User: What chemical problem does this site on a Sphingomonas RelE/ParE family toxin, part of a type II toxin-antitoxin system, pose for an 86-residue minibinder?

Target: MKRVRYSDEALARIEEIHAWLVEQAGSNTADRVVAALTERCDSLATFPHRGTPRPESRPYLRTIPYKRRYVIGYRVDDGQVTILGILGAGQDLDVLTDD

Starting design: PSEEEVIEEILEEIKGESLEEKLVDVFLDMLETMEKIGMPEKDQKKVYKRVFIIWNMPDGETILEELLKLNAKLRLILRKVEAANQ

Predicted structure:
Amino acid sequence: MKRVRYSDEALARIEEIHAWLVEQAGSNTADRVVAALTERCDSLATFPHRGTPRPESRPYLRTIPYKRRYVIGYRVDDGQVTILGILGAGQDLDVLTDD
Amino acid sequence: PSEEEVIEEILEEIKGESLEEKLVDVFLDMLETMEKIGMPEKDQKKVYKRVFIIWNMPDGETILEELLKLNAKLRLILRKVEAANQ
């Protein structure tokens, strides 16, 4: 089982998603969505290589979808998984930054 | 297709998920659907106001039922938009 950490960009994106949802739909909605999203990210502690390799973008990049809305970009290193970013569906993978 | 038929389609898509997973999935599908419709922000705000009311209902099964109805209406709108773009 690997440790899961979040890059500064991934944390900032999660806070953006939360703040936007609070504004649009209220804090209950925002809390539920962000909790589910982070639970999905944290699940990469187990079987972290299950995500799709994206060598066309970066050699270390893997992605997993979260529902039909988000794509989680991450990398697997010795002892840890790093969440690199969270994209909305249709966003270009090139916007992900290395931590 | 009727609203009820669309609800059954959505239920099949989320079959096997826990109640909390279903609630989040249906809400996120609504967001994607509104985006695909190209719904004006004014109309999106009306949907979010309804969602806010729904999330404050007393139990998760009632919340899911109401979200499914709302999502089905949005999916029917999307079908009309997609048909018009053929």

Reply: The binder has to cover a hydrophobic patch, including the target's Trp20, Leu21, Val33 and Tyr66, while accommodating the positive charges of neighbouring Arg32, Lys67, Arg68 and Arg69. It starts with nonpolar and acidic side chains on helix 2, plus aromatics on helix 3. Every structure and outcome here reflects a computed view of the interface, not a laboratory measurement.

User: Would the Y48L/W55Y variant hurt the binder's grip?

Reply: Yes, it is predicted to weaken binding. On helix 3, Tyr48 rests against target Gln24, while Trp55 lies against target Arg32 and hydrogen-bonds to Thr29. With both made smaller, no reliable binding arrangement emerges, perhaps because too little surface is covered. The starting design stays.

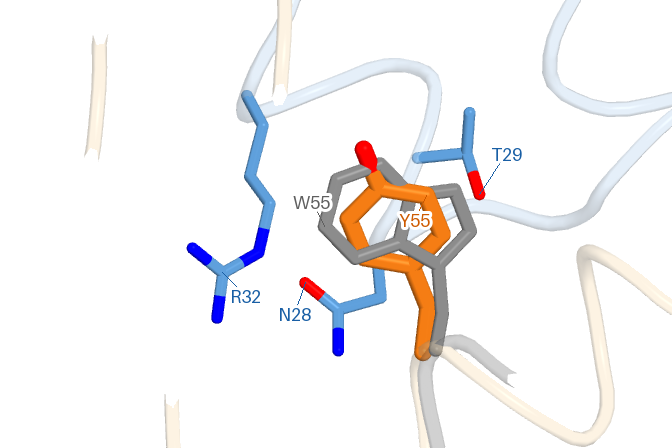
W55Y beside target Asn28, Thr29 and Arg32, with the old side chain gray, the new one orange and target residues blue. Each close-up shows one of several predicted models, with close polar atoms joined by dashes; a bond that most other predictions lack is treated as absent in the text.

User: Summarise the binding consequence of D25E/D29P.

Reply: Reduced binding is predicted. The original aspartates on helix 2 form salt bridges with target Arg68, and the variant's placement is uncertain. Proline may disrupt the helix, though its effect cannot be separated from the longer glutamate's.

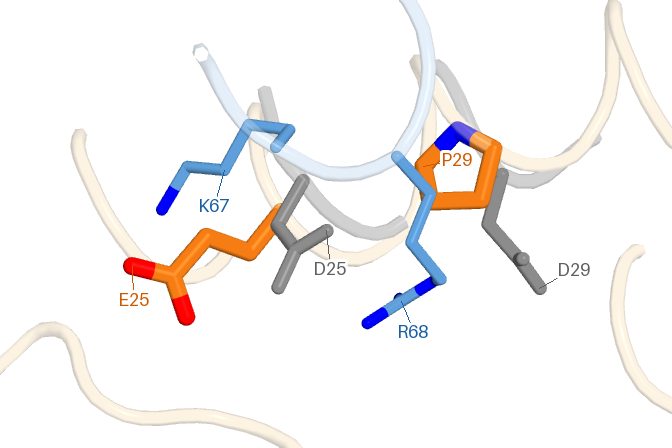
D25E/D29P overlaid on the earlier design's pose, near target Lys67 and Arg68.

User: Give me a call on E32D/F52R: keep, cut, or indifferent?

Reply: Keep; predicted binding improves greatly. On helix 3, Phe52 only grazes target Ala25, whereas Arg52 settles against it and hydrogen-bonds to the target's Gln24 backbone. Shortening binder Glu32 gives up a salt bridge to target Arg69, so the arginine seems the likelier contributor. Both substitutions carry forward.

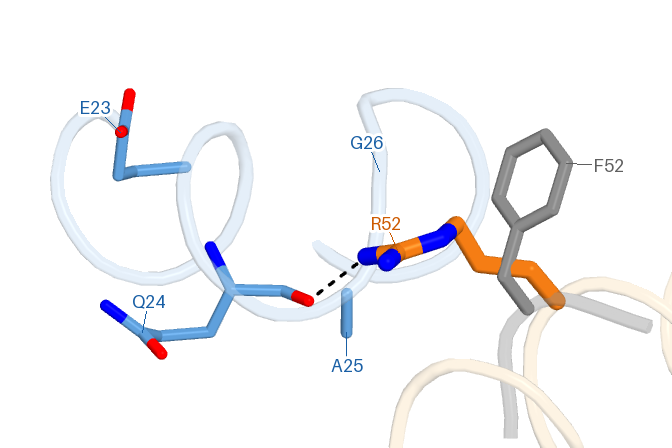
F52R beside target Glu23, Gln24, Ala25 and Gly26.

User: If the binder also carried Y48F/G60D, would binding get stronger?

Reply: Yes, it is expected to. Lacking tyrosine's hydroxyl, binder Phe48 still meets target Gln24 and also reaches Trp20. On helix 4, Asp60 replaces a glycine with no lasting contact and pairs with target Arg32. Either nonpolar packing or charge pairing could explain the gain, and this becomes the best design so far.

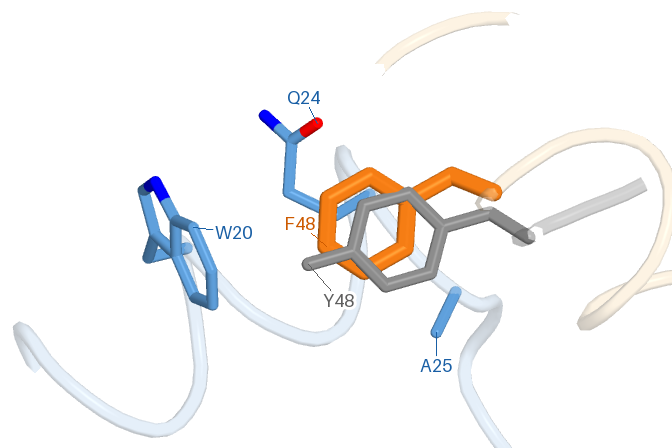
Y48F beside target Trp20, Gln24 and Ala25.

User: Would F27I/F48Q bind weaker than the best design so far, or stronger?

Reply: Far weaker, by prediction. Phe27 on helix 2 spans target Leu21, Ala25, Thr29 and Val33, but isoleucine reaches only Thr29. Binder Gln48 retains target Gln24 and loses Trp20. Removing the rings probably leaves the hydrophobic patch poorly covered.

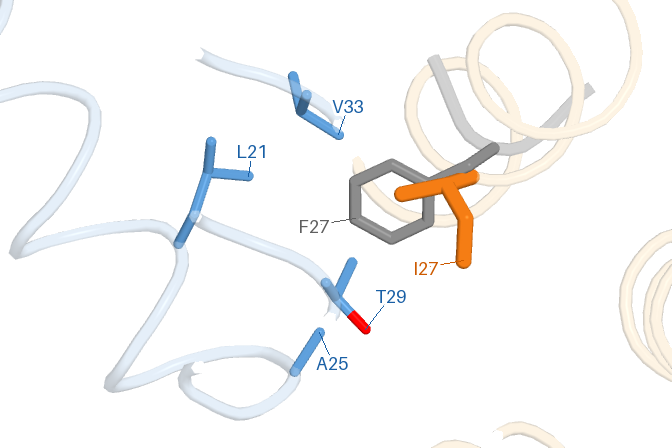
F27I among target Leu21, Ala25, Thr29 and Val33.

User: Is binding preserved in the D25G/E35R variant?

Reply: Yes, predicted binding is essentially preserved. On helix 2, Gly25 gives up a salt bridge to target Lys67, and Arg35 swaps attraction to target Arg69 for a like charge, while touching Ala89. Binder Leu28 gains target Val33. The salt bridges may be dispensable, or the new packing may compensate. Neither substitution carries forward.

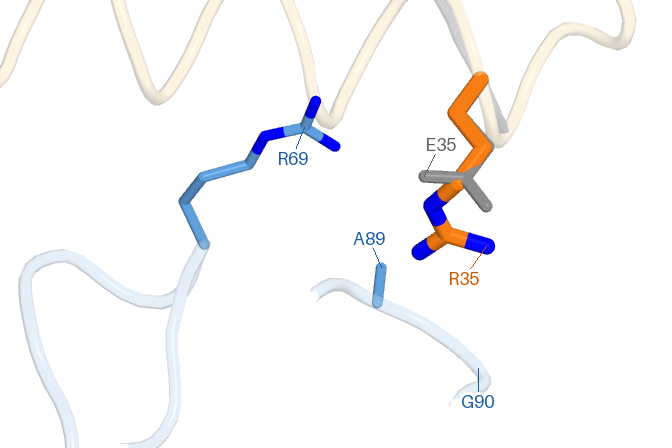
E35R near target Arg69, Ala89 and Gly90.

User: Would L28F/L31K hurt the binder's grip?

Reply: Yes, modelled binding weakens sharply. On helix 2, Leu28 nestles among target Tyr66, Lys67, Arg69 and Tyr70, and Leu31 lies against target Trp20 and Arg69. The variant has no dependable fit. Plausibly the ring crowds its neighbours, or the lysine brings unwelcome positive charge.

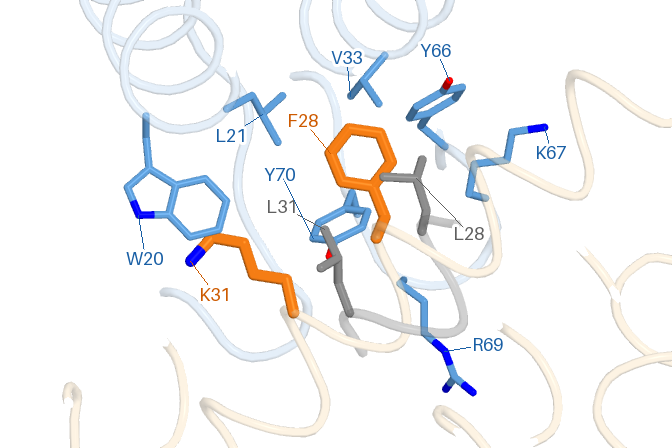
L28F/L31K among target Trp20, Tyr66, Lys67, Arg69 and Tyr70.

User: Sum up what D29S/W55M does to binding.

Reply: Enhanced binding is predicted, and both substitutions carry forward. Binder Ser29 surrenders the salt bridge to target Arg68. Met55 loses tryptophan's hydrogen bond to target Thr29 and its contact with Arg32, but still touches Thr29 and adds a backbone hydrogen bond with target Asn28. Binder Arg52 also reaches target Gly26, so flexible methionine may let helix 3 seat better.

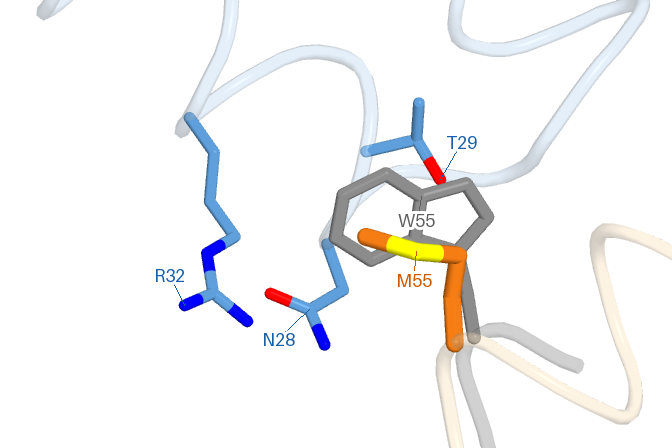
W55M beside target Asn28, Thr29 and Arg32.

User: Keep, cut, or indifferent on V24L/F48S?

Reply: Cut; computed binding is much worse. Val24 on helix 2 fits against target Val33 and Ala36, and binder Phe48 covers target Gln24. The variant cannot be placed with confidence. Leucine may be too bulky, serine too small, or both.

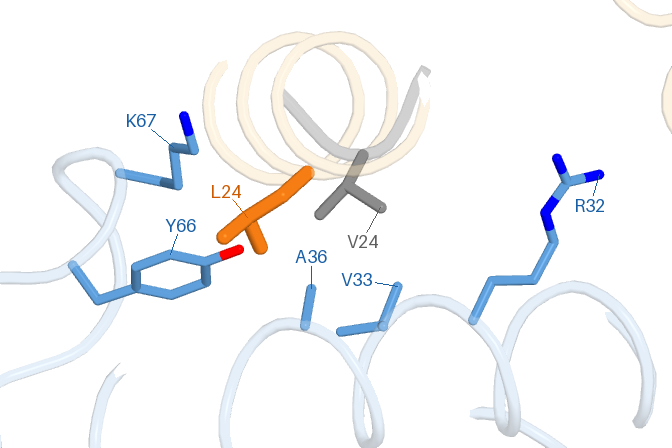
V24L overlaid on the earlier design's pose, near target Arg32, Val33 and Ala36.

User: If the binder carried E20R/F48V, would it bind more strongly?

Reply: No, it is expected to weaken instead. Reversing the charge at position 20 on helix 2 removes a salt bridge to target Arg32, leaving a glancing contact with Glu39. Binder Val48 still touches target Gln24 and adds Ala25, but binder Met55 loses its bond to target Asn28. Either the reversal or the missing ring could be responsible.

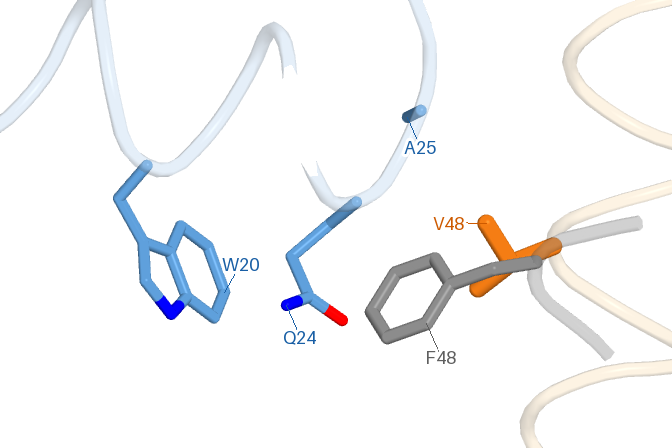
F48V beside target Trp20, Gln24 and Ala25.

User: Would R52M/D60S bind weaker or stronger than the best design so far?

Reply: Weaker, the prediction suggests. Binder Met52 preserves the packing against target Ala25 and Gly26, but its side chain cannot donate arginine's hydrogen bond to the Gln24 backbone. Binder Ser60 loses the salt bridge to target Arg32. At least one of these polar links appears to matter.

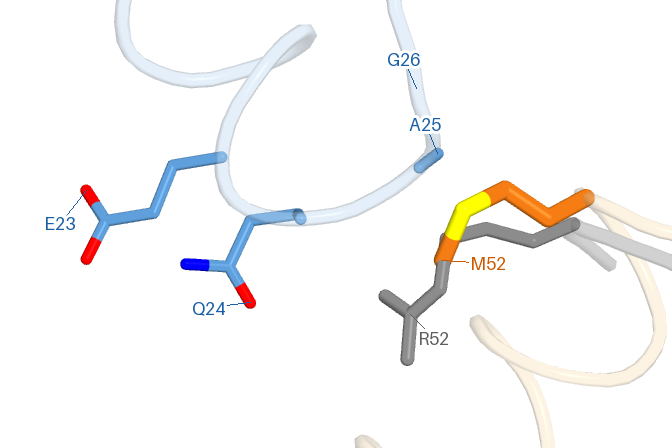
R52M beside target Glu23, Gln24, Ala25 and Gly26.

User: Does L28E/E35F preserve binding?

Reply: No, predicted binding is reduced. Binder Glu28 hydrogen-bonds to target Tyr70 but loses leucine's contacts with Tyr66 and Arg69. Binder Phe35 trades the salt bridge to target Arg69 for contact with Leu96. Partly burying a carboxylate may cost more than the hydrogen bond repays.

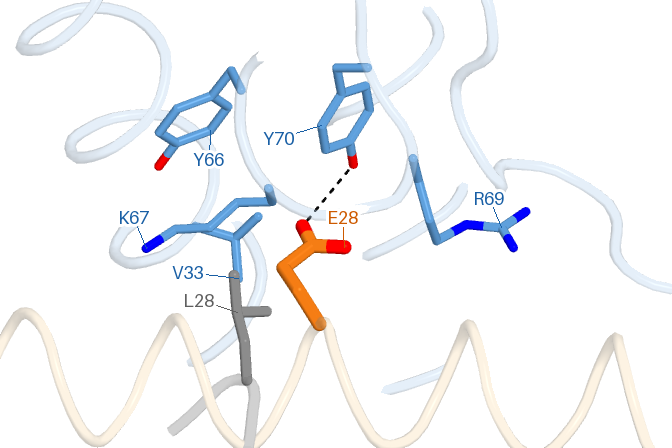
L28E among target Tyr66, Lys67, Arg69 and Tyr70.

User: Would E21D/F48T loosen the binder's grip?

Reply: Yes, weaker binding is expected. Position 21 on helix 2 only brushes target Lys67 with either acid. Binder Thr48 adds a hydrogen bond to target Gln24, but the binder shifts: its Val24 leaves target Ala36, and its Phe27 exchanges target Val33 for Trp20. The ring at 48 may help hold the interface in register.

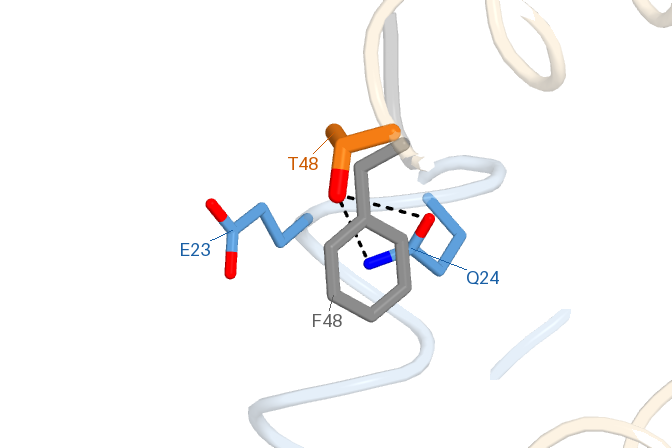
F48T near target Glu23 and Gln24, with the old binder overlaid on the new pose.

User: What is the binding consequence of V24E/F27L?

Reply: Greatly reduced binding is predicted. Binder Val24 and Phe27 together cover target Leu21, Ala25, Thr29, Val33 and Ala36, and no trustworthy arrangement emerges after their replacement. A charge and a smaller side chain probably suit this largely nonpolar surface poorly.

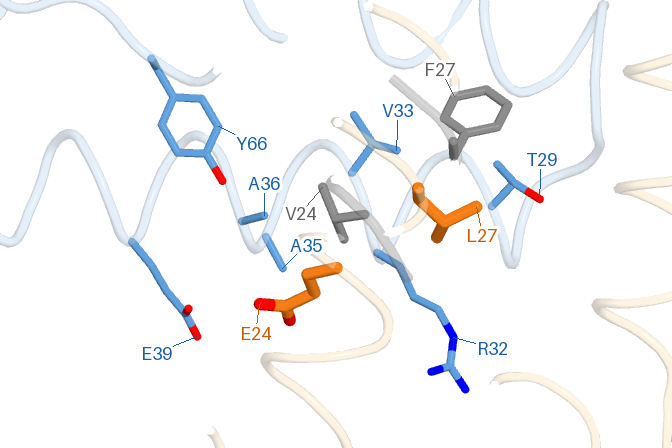
V24E/F27L near target Thr29, Arg32, Val33 and Ala36.

User: Your call on L31Q/D60W: keep, cut, or indifferent?

Reply: Cut; modelled binding worsens substantially. Binder Gln31 stays against target Arg69 but loses Trp20, while binder Trp60 forfeits the salt bridge to target Arg32 and finds no stable partner. Binder Leu28 also slips off target Tyr70. The nonpolar and ionic losses may add up.

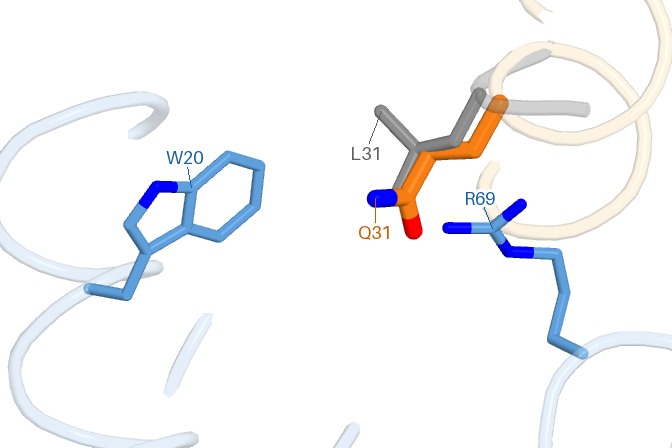
L31Q beside target Trp20 and Arg69.

User: With E20F/L23V, would binding get stronger?

Reply: No, it is predicted to stay about the same. Binder Phe20 replaces the salt bridge to target Arg32 with packing against Arg32 and Ala36, possibly an even trade. Position 23, also on helix 2, hardly reaches target Arg32 either way. Neither substitution is retained.

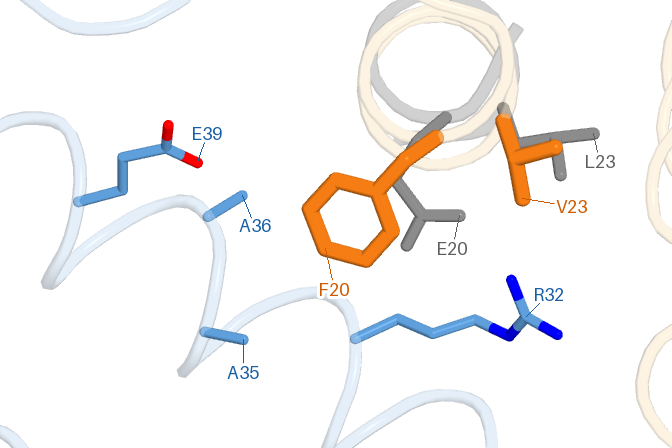
E20F/L23V near target Arg32, Ala35, Ala36 and Glu39.

User: Which design is best overall?

Reply: The one carrying D29S/E32D/Y48F/F52R/W55M/G60D. It is predicted to bind far better than the start, with a confidently modelled interface.

Final design: PSEEEVIEEILEEIKGESLEEKLVDVFLSMLDTMEKIGMPEKDQKKVFKRVRIIMNMPDDETILEELLKLNAKLRLILRKVEAANQ

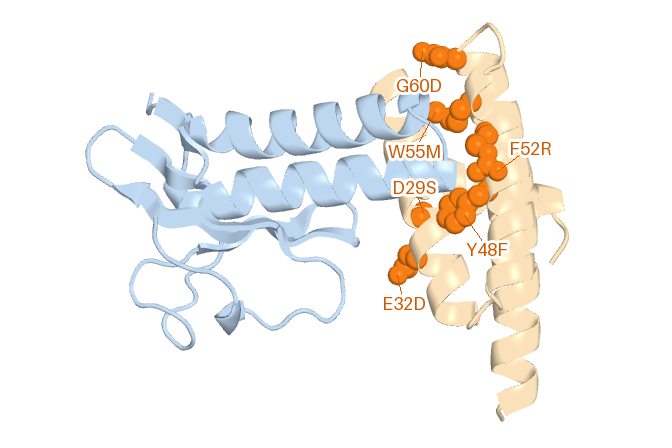
The whole final complex, with the target pale blue, the binder pale orange and side chains that differ from the start as orange spheres.

User: What does this target want from a binder?

Reply: Substitutions come in pairs, so individual roles are inferred. The predictions favor a nonpolar face on binder helix 2: compact Val24 against target Val33 and Ala36, aromatic Phe27 across target Leu21 and Val33, Leu28 by target Tyr66 and Tyr70, and Leu31 on target Trp20.

On helix 3, they favor Phe48 over target Gln24, a hydrogen-bond donor like Arg52 for that residue's backbone, and Met55 by target Asn28 and Thr29. On helix 4, they favor an acid at 60 facing target Arg32. Other salt bridges look negotiable, since those from binder positions 20, 29, 32 and 35 each disappear in a variant predicted to hold steady or improve.

The predictions argue against proline within helix 2, extra bulk or polarity in its nonpolar core, and smaller, nonaromatic replacements for the binder's Phe27 and Phe48.